The target is the FAD assembly factor SdhE from Hyphomicrobiales: MNDALIIRKKQLLYRANHRGIKEMDIIIGGYADAFIMDMPVDVLDEFEKIMSELDRDLLTWFVGEVEVPAHIKSPLFDTILQHTIDRQKNK

The starting antibody Fv is: VH: QITLKESGPTLVKPTQTLTLTCTFSGFKFQLPFGYISWIRQPPGKALEWLASINADDEKHYNPSLKSRLTVTKDTSKNQVVLTMTNMDPVDTATYYCARLLVTGFDYWGQGTLVTVSS VL: DIQMTQSPSSLSTSVGDRVTITCRASQDIDDDLAWYQQKPGKAPKLLIYDATSLQSGVASRFSGSGSGTDFTFTISSLQPEDVATYFCQQNYSNPLTFGQGTKLEIK

This is the structural model for those sequences.
Amino acid sequence: MNDALIIRKKQLLYRANHRGIKEMDIIIGGYADAFIMDMPVDVLDEFEKIMSELDRDLLTWFVGEVEVPAHIKSPLFDTILQHTIDRQKNK
Amino acid sequence: QITLKESGPTLVKPTQTLTLTCTFSGFKFQLPFGYISWIRQPPGKALEWLASINADDEKHYNPSLKSRLTVTKDTSKNQVVLTMTNMDPVDTATYYCARLLVTGFDYWGQGTLVTVSS
Amino acid sequence: DIQMTQSPSSLSTSVGDRVTITCRASQDIDDDLAWYQQKPGKAPKLLIYDATSLQSGVASRFSGSGSGTDFTFTISSLQPEDVATYFCQQNYSNPLTFGQGTKLEIK
Repeated sequence: MNDALIIRKKQLLYRANHRGIKEMDIIIGGYADAFIMDMPVDVLDEFEKIMSELDRDLLTWFVGEVEVPAHIKSPLFDTILQHTIDRQKNK
Repeated sequence: QITLKESGPTLVKPTQTLTLTCTFSGFKFQLPFGYISWIRQPPGKALEWLASINADDEKHYNPSLKSRLTVTKDTSKNQVVLTMTNMDPVDTATYYCARLLVTGFDYWGQGTLVTVSS
Repeated sequence: DIQMTQSPSSLSTSVGDRVTITCRASQDIDDDLAWYQQKPGKAPKLLIYDATSLQSGVASRFSGSGSGTDFTFTISSLQPEDVATYFCQQNYSNPLTFGQGTKLEIK
């Protein structure tokens, strides 16, 4: 893994864990903590796209209050949600 | 479009068991940090948290009332049920259900007044 | 249990005035404090979370400050519709506890 990719992953890990609401620290930060170092670049690009949305919008999508918009709807979005659901059950 | 609504009896005699149902809609009850909670408010007094339950059946009770409280859920009906035993006139209050996220109680039902009187 | 002590217990002031309400926790609760407004006959409404953050859809004249044990809620310019009781609530540990409330009235 080259130095530029390592730097990018660390920067995104920091952003993932410094959200505007604590729920997004749990969802986005929790997923990044577990997986960001193993993400290939195309997955990392998609993760950055998702985490760049407003935290209040992300919350409404993850809790199912609002339909996930087409540009965010993805297997990765579903995987992030399921990881959060499964994390509680593994405790 | 998120709604929560409390239902159950409005008059209960001392020593009877109170059963209240919270019916909610407009969100998916599936995240571990999301709870449906019961809070009561005696007339003119402070709010008192009673119990919380999440989708994984994790339950938390106010320790001062724990022996009298049971909270259960039916996820297929979007319902959470509170049972409180051995009711007393001091338990006269408005009972609310509310959604608890990490940030706080962001959506509340309208509440139901329960009077405990002989 | 974490006790939440509000002051004043009641306040009467004029439209346009600045309103300040304080809340003190019996132990350090970091920023895990919320403020609610409750109008007569209605359920509480969340205004401020994490001590300083404005809930979506809440007017910008409402604000919060503080951390640790001492917290302040402010209405920058009182409006007629702000007549209500205001509560703080700690979200740090169970049992979740509320302040006794501050009843706000207009002269």

The site on SdhE comprises a stretch from Gly20 to Ile27, a helix and loop from Arg56 to Glu65, and a helical face from Leu81 to Lys89. In the starting design, CDR-H1 lies across target Ile26, Ile27, Val63 and the helical face. CDR-H3 hydrogen-bonds to target Glu23, while VL Asp31, Asp32 and Asp50 form salt bridges with target Lys22. Residues are numbered sequentially along each chain. All structures and outcomes here are computed predictions, not laboratory measurements.

The first design, with tyrosine in place of VH Val102 and lysine in place of VH Thr103, is a far poorer predicted binder than the start. The original residues hydrogen-bond to target Glu23, whereas the variant has no reliable placement. Crowding near Glu23 is a possible cause, and the starting design remains the incumbent.

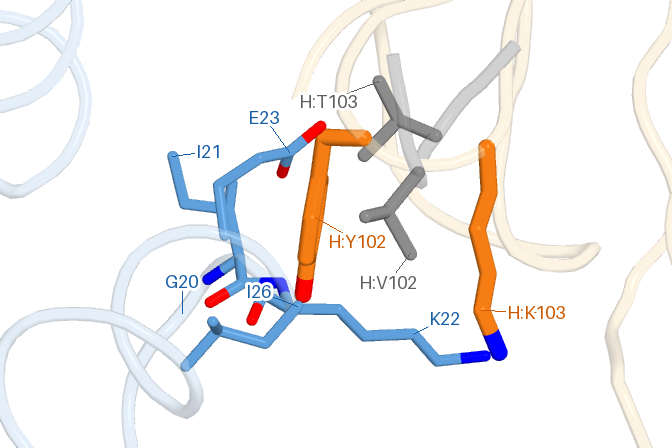
VH Tyr102 and Lys103 are overlaid on the earlier pose near target Lys22 and Glu23, with old side chains gray, new ones orange and the target blue. Here and below, any dashes link polar atoms that lie close in one sampled model; a bond that most other predictions lack is treated as absent in the text.

Arginine in place of VH Gln30, with leucine in place of VL Asn91, is predicted to be helpful. Gln30 rests against target Ile85; the arginine keeps that contact, reaches Leu81 and hydrogen-bonds to the backbone of Trp61 and Phe62. Its long stem and terminal donors appear suited to nonpolar side chains beside exposed carbonyls. VH Phe27 also gains contact with target Val63, and VH Arg99 pairs with target Glu65. VL position 91 makes no lasting contact before or after, though an indirect contribution is possible. Both edits carry forward.

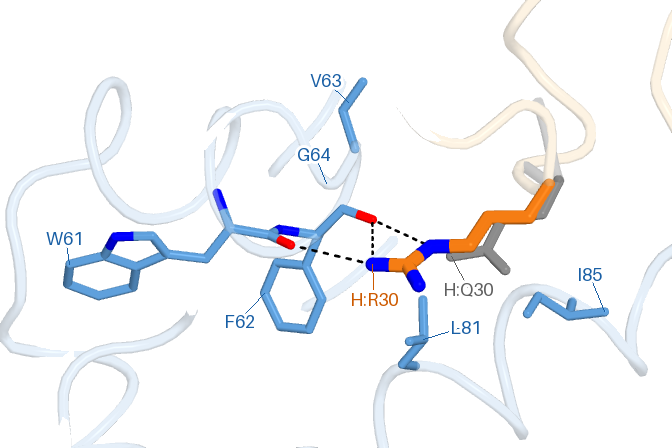
Arginine in place of VH Gln30 is shown with target Trp61, Phe62, Leu81 and Ile85.

With histidine in place of VH Phe33 and isoleucine in place of VH Thr103, predicted binding is weaker than the incumbent's. Phe33 spans target Glu23, Ile26 and Ile27, but the smaller, more polar histidine retains only Ile26. Isoleucine has no hydroxyl and merely grazes target Ile21, Glu23 and Arg56, giving up the hydrogen bonds to Glu23. Either loss could matter, and neither edit is kept.

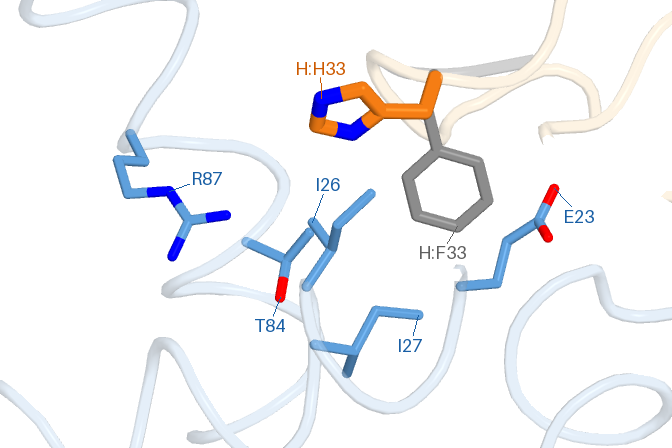
Histidine in place of VH Phe33 is shown with target Glu23, Ile26 and Ile27.

Arginine in place of VH Leu101 is predicted to destabilize the complex severely. The leucine lies against target Leu59, and the variant's position is uncertain. A long, charged side chain probably fits this nonpolar spot badly, and leucine stays.

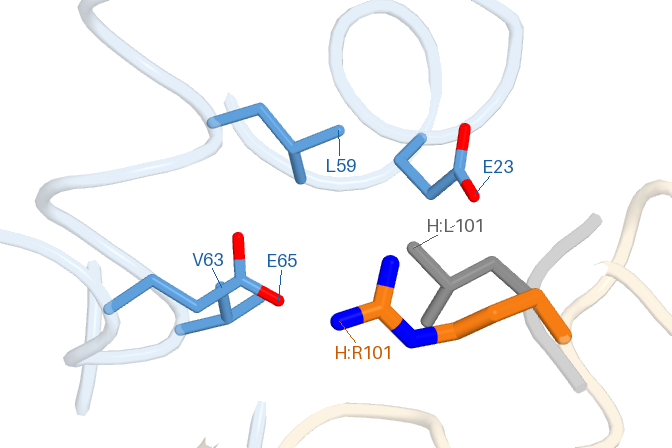
Arginine in place of VH Leu101 is shown with target Glu23, Leu59 and Val63.

A design with glutamate in place of VH Val102 and serine in place of VH Thr103 is predicted to bind much more weakly and is dropped. The hydrogen bonds to target Glu23 survive, Glu102 adds contact with target Ile26, and VL Tyr49 bonds to the backbone of target Gly20. However, VL Asp31, VH Phe27 and VH Arg30 lose target Lys22, Val63 and Leu81, respectively. Since serine preserves threonine's bonding, repulsion between the new carboxylate and Glu23 is the likelier cause.

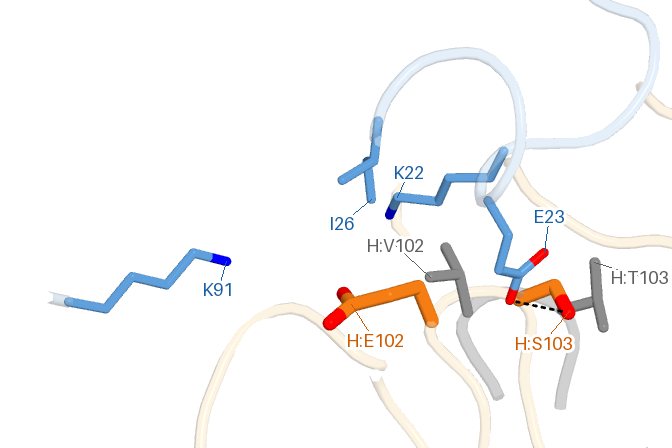
VH Glu102 and Ser103 are shown with target Lys22, Glu23 and Ile26.

Asparagine in place of VH Phe27, together with histidine in place of VH Pro32, is predicted to be very harmful. In the incumbent, Phe27 covers target Val63 and Pro32 sits against target Thr84 and Gln88. No dependable pose emerges to show which edit is responsible, and both are discarded.

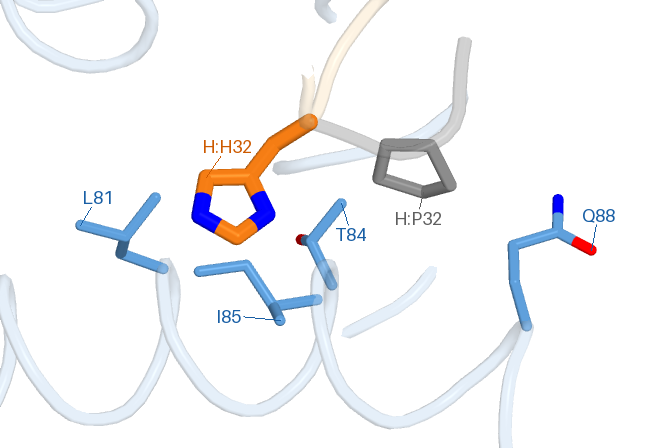
Histidine in place of VH Pro32 is overlaid on the earlier pose near target Thr84 and Gln88.

Arginine in place of VH Gly26 and leucine in place of VH Phe33 give a much poorer predicted binder. Gly26 only brushes target Gly64 and Glu65, while Phe33 lies on target Ile26 and Ile27. The variant cannot be placed with confidence, so lost glycine flexibility and lost ring packing are only candidate explanations. The incumbent stands.

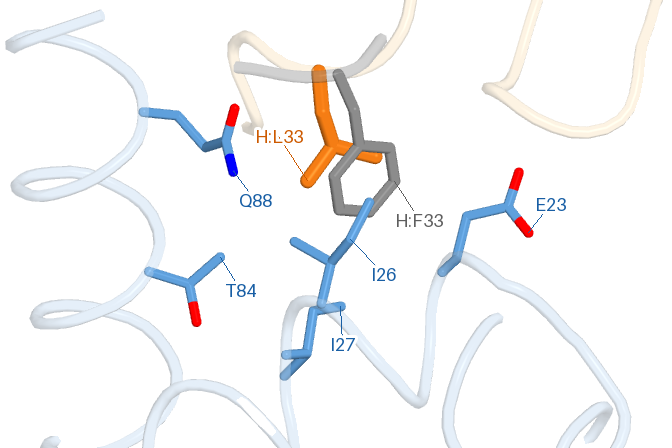
Leucine in place of VH Phe33 is shown with target Glu23, Ile26 and Ile27.

With glycine in place of VH Leu31 and alanine in place of VH Pro32, predicted binding is far weaker. The edits remove the side chain covering target Phe62 and Val63 and the ring meeting Thr84 and Gln88, and no clear binding mode remains. The loop presumably loses both nonpolar surface and stiffness. Neither edit is retained.

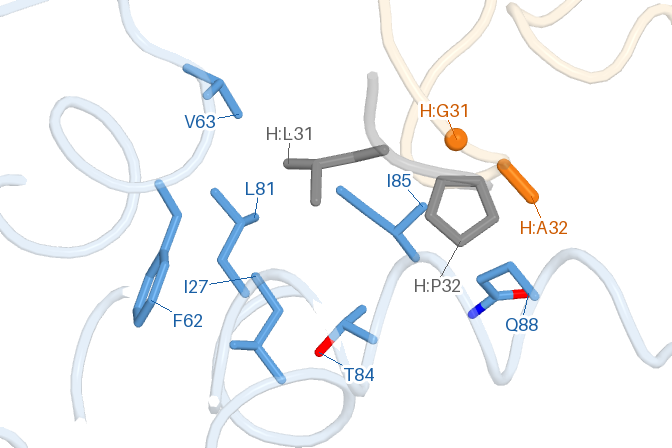
VH Gly31 and Ala32 are shown with target Phe62, Val63, Thr84 and Gln88.

Glutamine in place of VH Pro32, made alone, is predicted to destabilize the complex greatly. It gains a backbone hydrogen bond with target Gln88 but leaves Thr84, and VH Phe27 comes off target Val63. The new bond does not make up for the change, perhaps because proline helps set the shape of the loop. Proline stays.

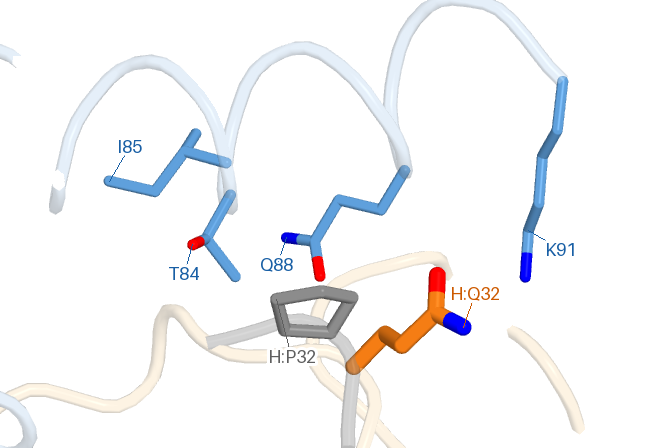
Glutamine in place of VH Pro32 is shown with target Thr84 and Gln88.

Threonine in place of VH Pro32, with isoleucine in place of VL Asp31, yields a far poorer predicted binder, which is set aside. Threonine hydrogen-bonds to target Gln88 but no longer meets Thr84, and isoleucine cannot replace the salt bridge to target Lys22. VH Phe27 loses target Val63, VH Arg30 its bond to target Trp61, and VH Thr103 its side-chain bond to target Glu23, suggesting a disturbance across the interface.

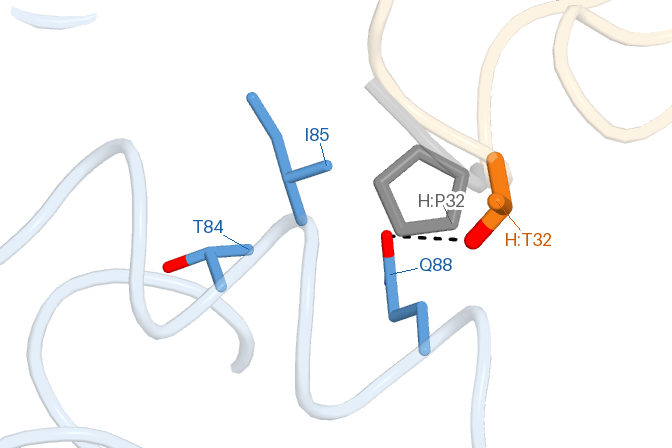
Threonine in place of VH Pro32 is shown with target Thr84, Ile85 and Gln88.

Threonine in place of VH Gly26 and methionine in place of VH Phe33 are together predicted to be very harmful and are not kept. The variant has no trustworthy pose. A flexible methionine may substitute poorly for the flat ring on target Ile26 and Ile27, although the added side chain near target Gly64 could also contribute.

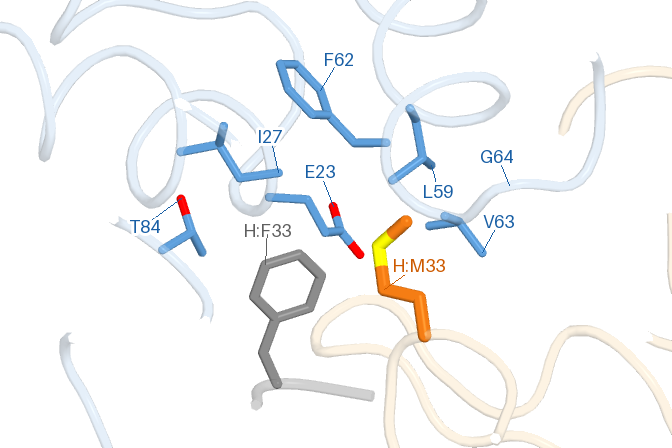
Methionine in place of VH Phe33 is overlaid on the earlier pose near target Glu23 and Ile27.

A design with histidine in place of VH Phe27 and glutamine in place of VL Tyr49 is predicted to bind far more weakly. The glutamine, a framework residue, keeps target Ile21 and adds a hydrogen bond to Arg56, while VH Leu31 and Leu101 gain packing. Yet His27 leaves target Val63, and the backbone-to-backbone bond between VH Lys28 and Val63 disappears. These losses appear to outweigh the gains, and the incumbent is unchanged.

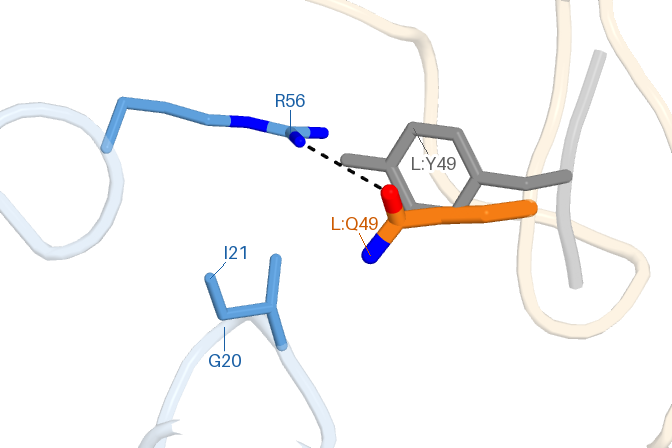
Glutamine in place of VL Tyr49 is shown with target Gly20, Ile21 and Arg56.

With glutamine in place of VH Pro32 and asparagine in place of VH Phe33, predicted binding is much weaker. Polar amides replace the rings that meet target Thr84, Gln88, Ile26 and Ile27, and the pose becomes uncertain. Gln32 is already unfavorable alone, so the asparagine's share is unknown. Both are dropped.

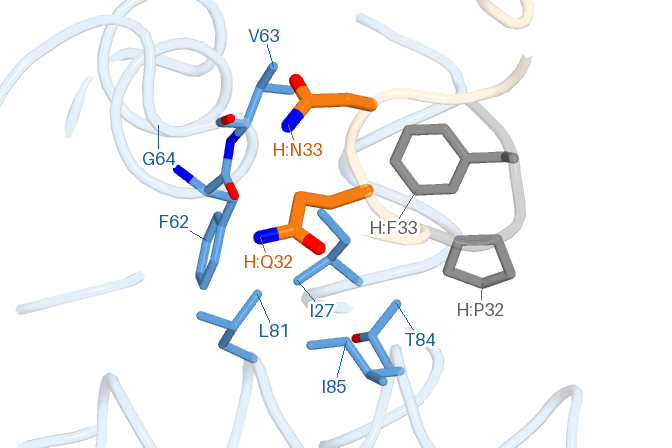
VH Gln32 and Asn33 are overlaid on the earlier pose near target Ile27, Val63 and Thr84.

Threonine in place of VH Arg99, with tyrosine in place of VL Asp31, is predicted to destabilize the complex strongly. The salt bridge to target Glu65 gives way to a hydrogen bond and packing, joined by VH Tyr107, while VL Tyr31 does not engage target Lys22. VH Phe27, Lys28 and Val102 also lose packing. Neutral residues seem to be poor substitutes for one or both charged partners, and the originals stay.

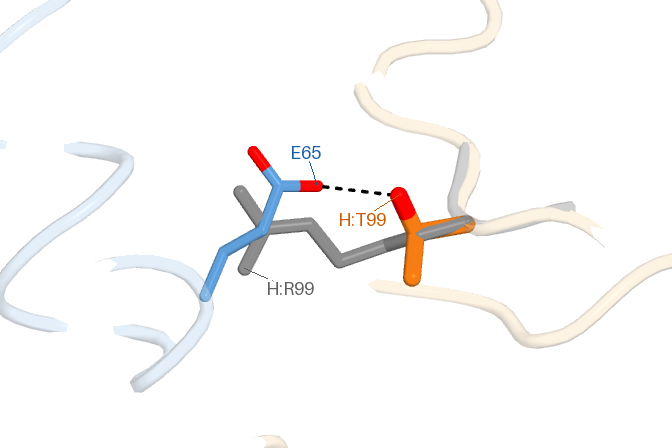
Threonine in place of VH Arg99 is shown with target Glu65, the old binder overlaid on the new pose.

Asparagine in place of VH Pro32 and methionine in place of VH Val102 are predicted to be harmless as a pair, about level with the incumbent, which is retained. Asn32 trades target Thr84 for hydrogen bonds to Gln88, and Met102 keeps valine's contacts while reaching target Ile26. VH Leu31 gains target Leu81 and Thr84, VH Phe27 shifts from target Val63 to Glu65, and VH Thr103 stops bonding to target Glu23. Added nonpolar packing may offset the losses, but the contacts do not clearly explain why this replacement of proline is tolerated.

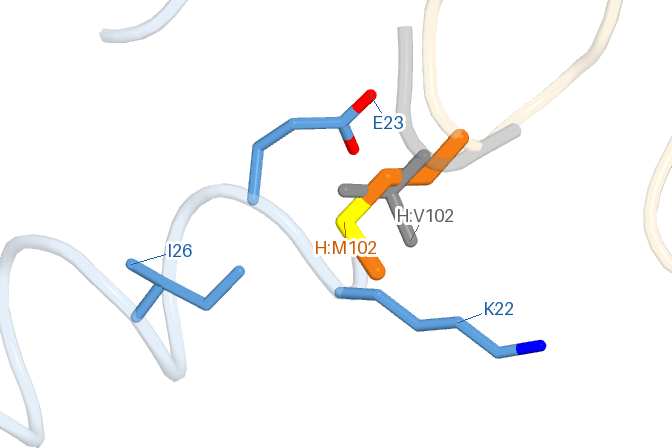
Methionine in place of VH Val102 is shown with target Lys22, Glu23 and Ile26.

Glutamate in place of VH Arg30 makes a far poorer predicted binder. The shorter, acidic side chain cannot donate hydrogen bonds to the backbone of target Trp61 and Phe62, and the variant finds no reliable pose. This supports a direct role for the arginine, which stays.

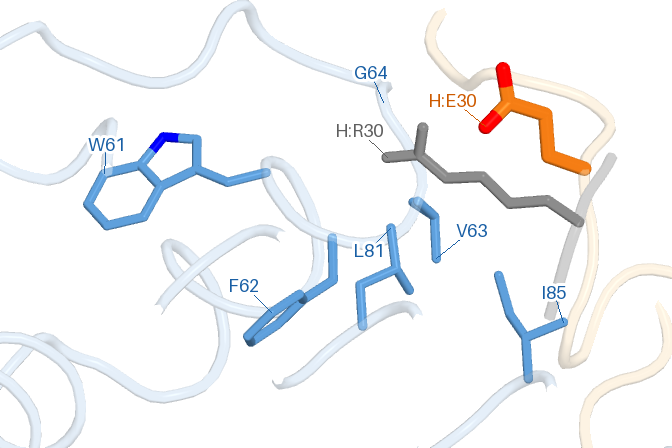
Glutamate in place of VH Arg30 is shown with target Trp61, Phe62, Leu81 and Ile85.

With leucine in place of VH Gly34, the design is predicted to bind more tightly. Glycine has no persistent contact, whereas leucine reaches target Val63. VH Leu31 also gains target Thr84, although VH Lys28 loses target Gly64. Fuller burial of the nonpolar Val63 is a plausible reason, and this design becomes the incumbent.

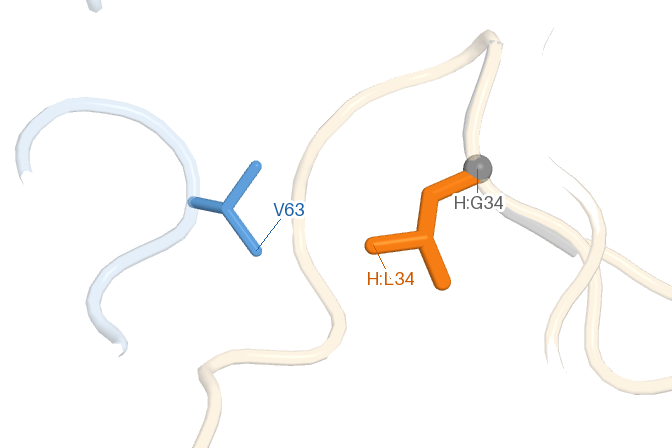
Leucine in place of VH Gly34 is shown with target Val63.

Serine in place of VH Thr103, with tyrosine in place of VL Asn94, is predicted to stabilize the complex, and both edits are kept. Serine makes the same backbone and side-chain bonds to target Glu23 as threonine, and VL position 94 has no lasting target contact in either form. The contacts therefore do not explain the gain. Serine's acceptability here does point to VH Glu102 as the problem in their earlier pairing.

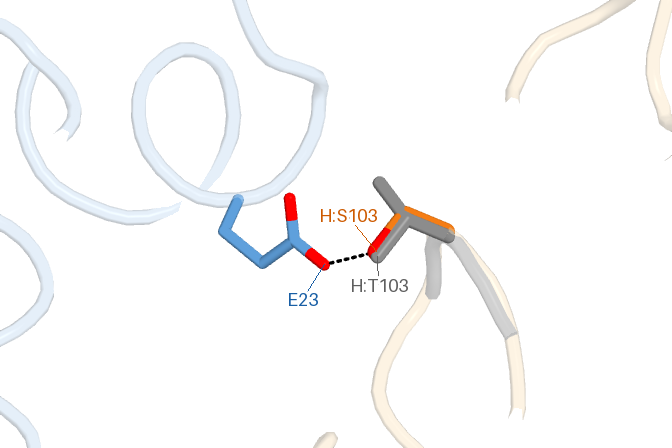
Serine in place of VH Thr103 is shown with target Glu23.

The best design carries VH Arg30, Leu34 and Ser103 with VL Leu91 and Tyr94. It is a far better predicted binder than the start, with a confidently modelled interface. Its sequence is: VH: QITLKESGPTLVKPTQTLTLTCTFSGFKFRLPFLYISWIRQPPGKALEWLASINADDEKHYNPSLKSRLTVTKDTSKNQVVLTMTNMDPVDTATYYCARLLVSGFDYWGQGTLVTVSS VL: DIQMTQSPSSLSTSVGDRVTITCRASQDIDDDLAWYQQKPGKAPKLLIYDATSLQSGVASRFSGSGSGTDFTFTISSLQPEDVATYFCQQLYSYPLTFGQGTKLEIK

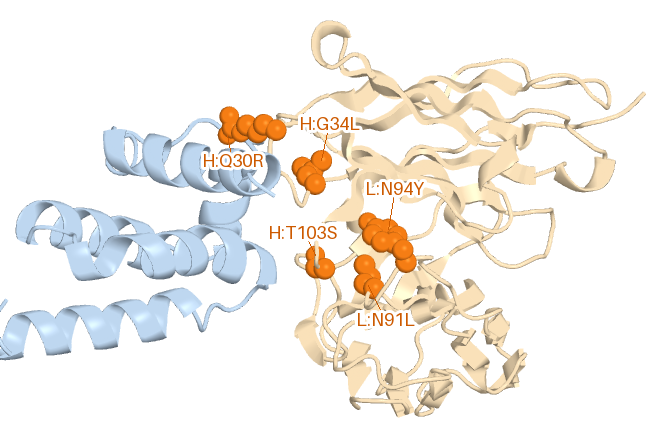
The final complex is shown with the target pale blue, the binder pale orange and side chains that differ from the start as orange spheres.

For this target, the predictions favor a largely nonpolar CDR-H1 secured to the target backbone. VH Phe27, Leu31 and Leu34 surround target Val63, to which VH Lys28 makes a backbone bond. VH Phe33 covers target Ile26 and Ile27, and VH Arg30 supplies a long hydrogen-bond donor for target Trp61 and Phe62. Proline is the safest choice at VH position 32, with asparagine tolerated in a design that also has VH Met102. In CDR-H3, the predictions favor leucine at 101, an uncharged, aliphatic side chain at 102 and a small hydroxyl at 103 facing target Glu23. They also favor complementary charges, with VH Arg99 for target Glu65 and the VL aspartates for target Lys22.

The predictions disfavor acid at VH position 30, probably also at 102, and arginine at 101. Designs that strip the aromatic or leucine side chains from CDR-H1, or give up salt bridges, also fare poorly, though those edits come in pairs. An extra hydrogen bond is not in itself a sign of stronger predicted binding when established contacts are lost to make it.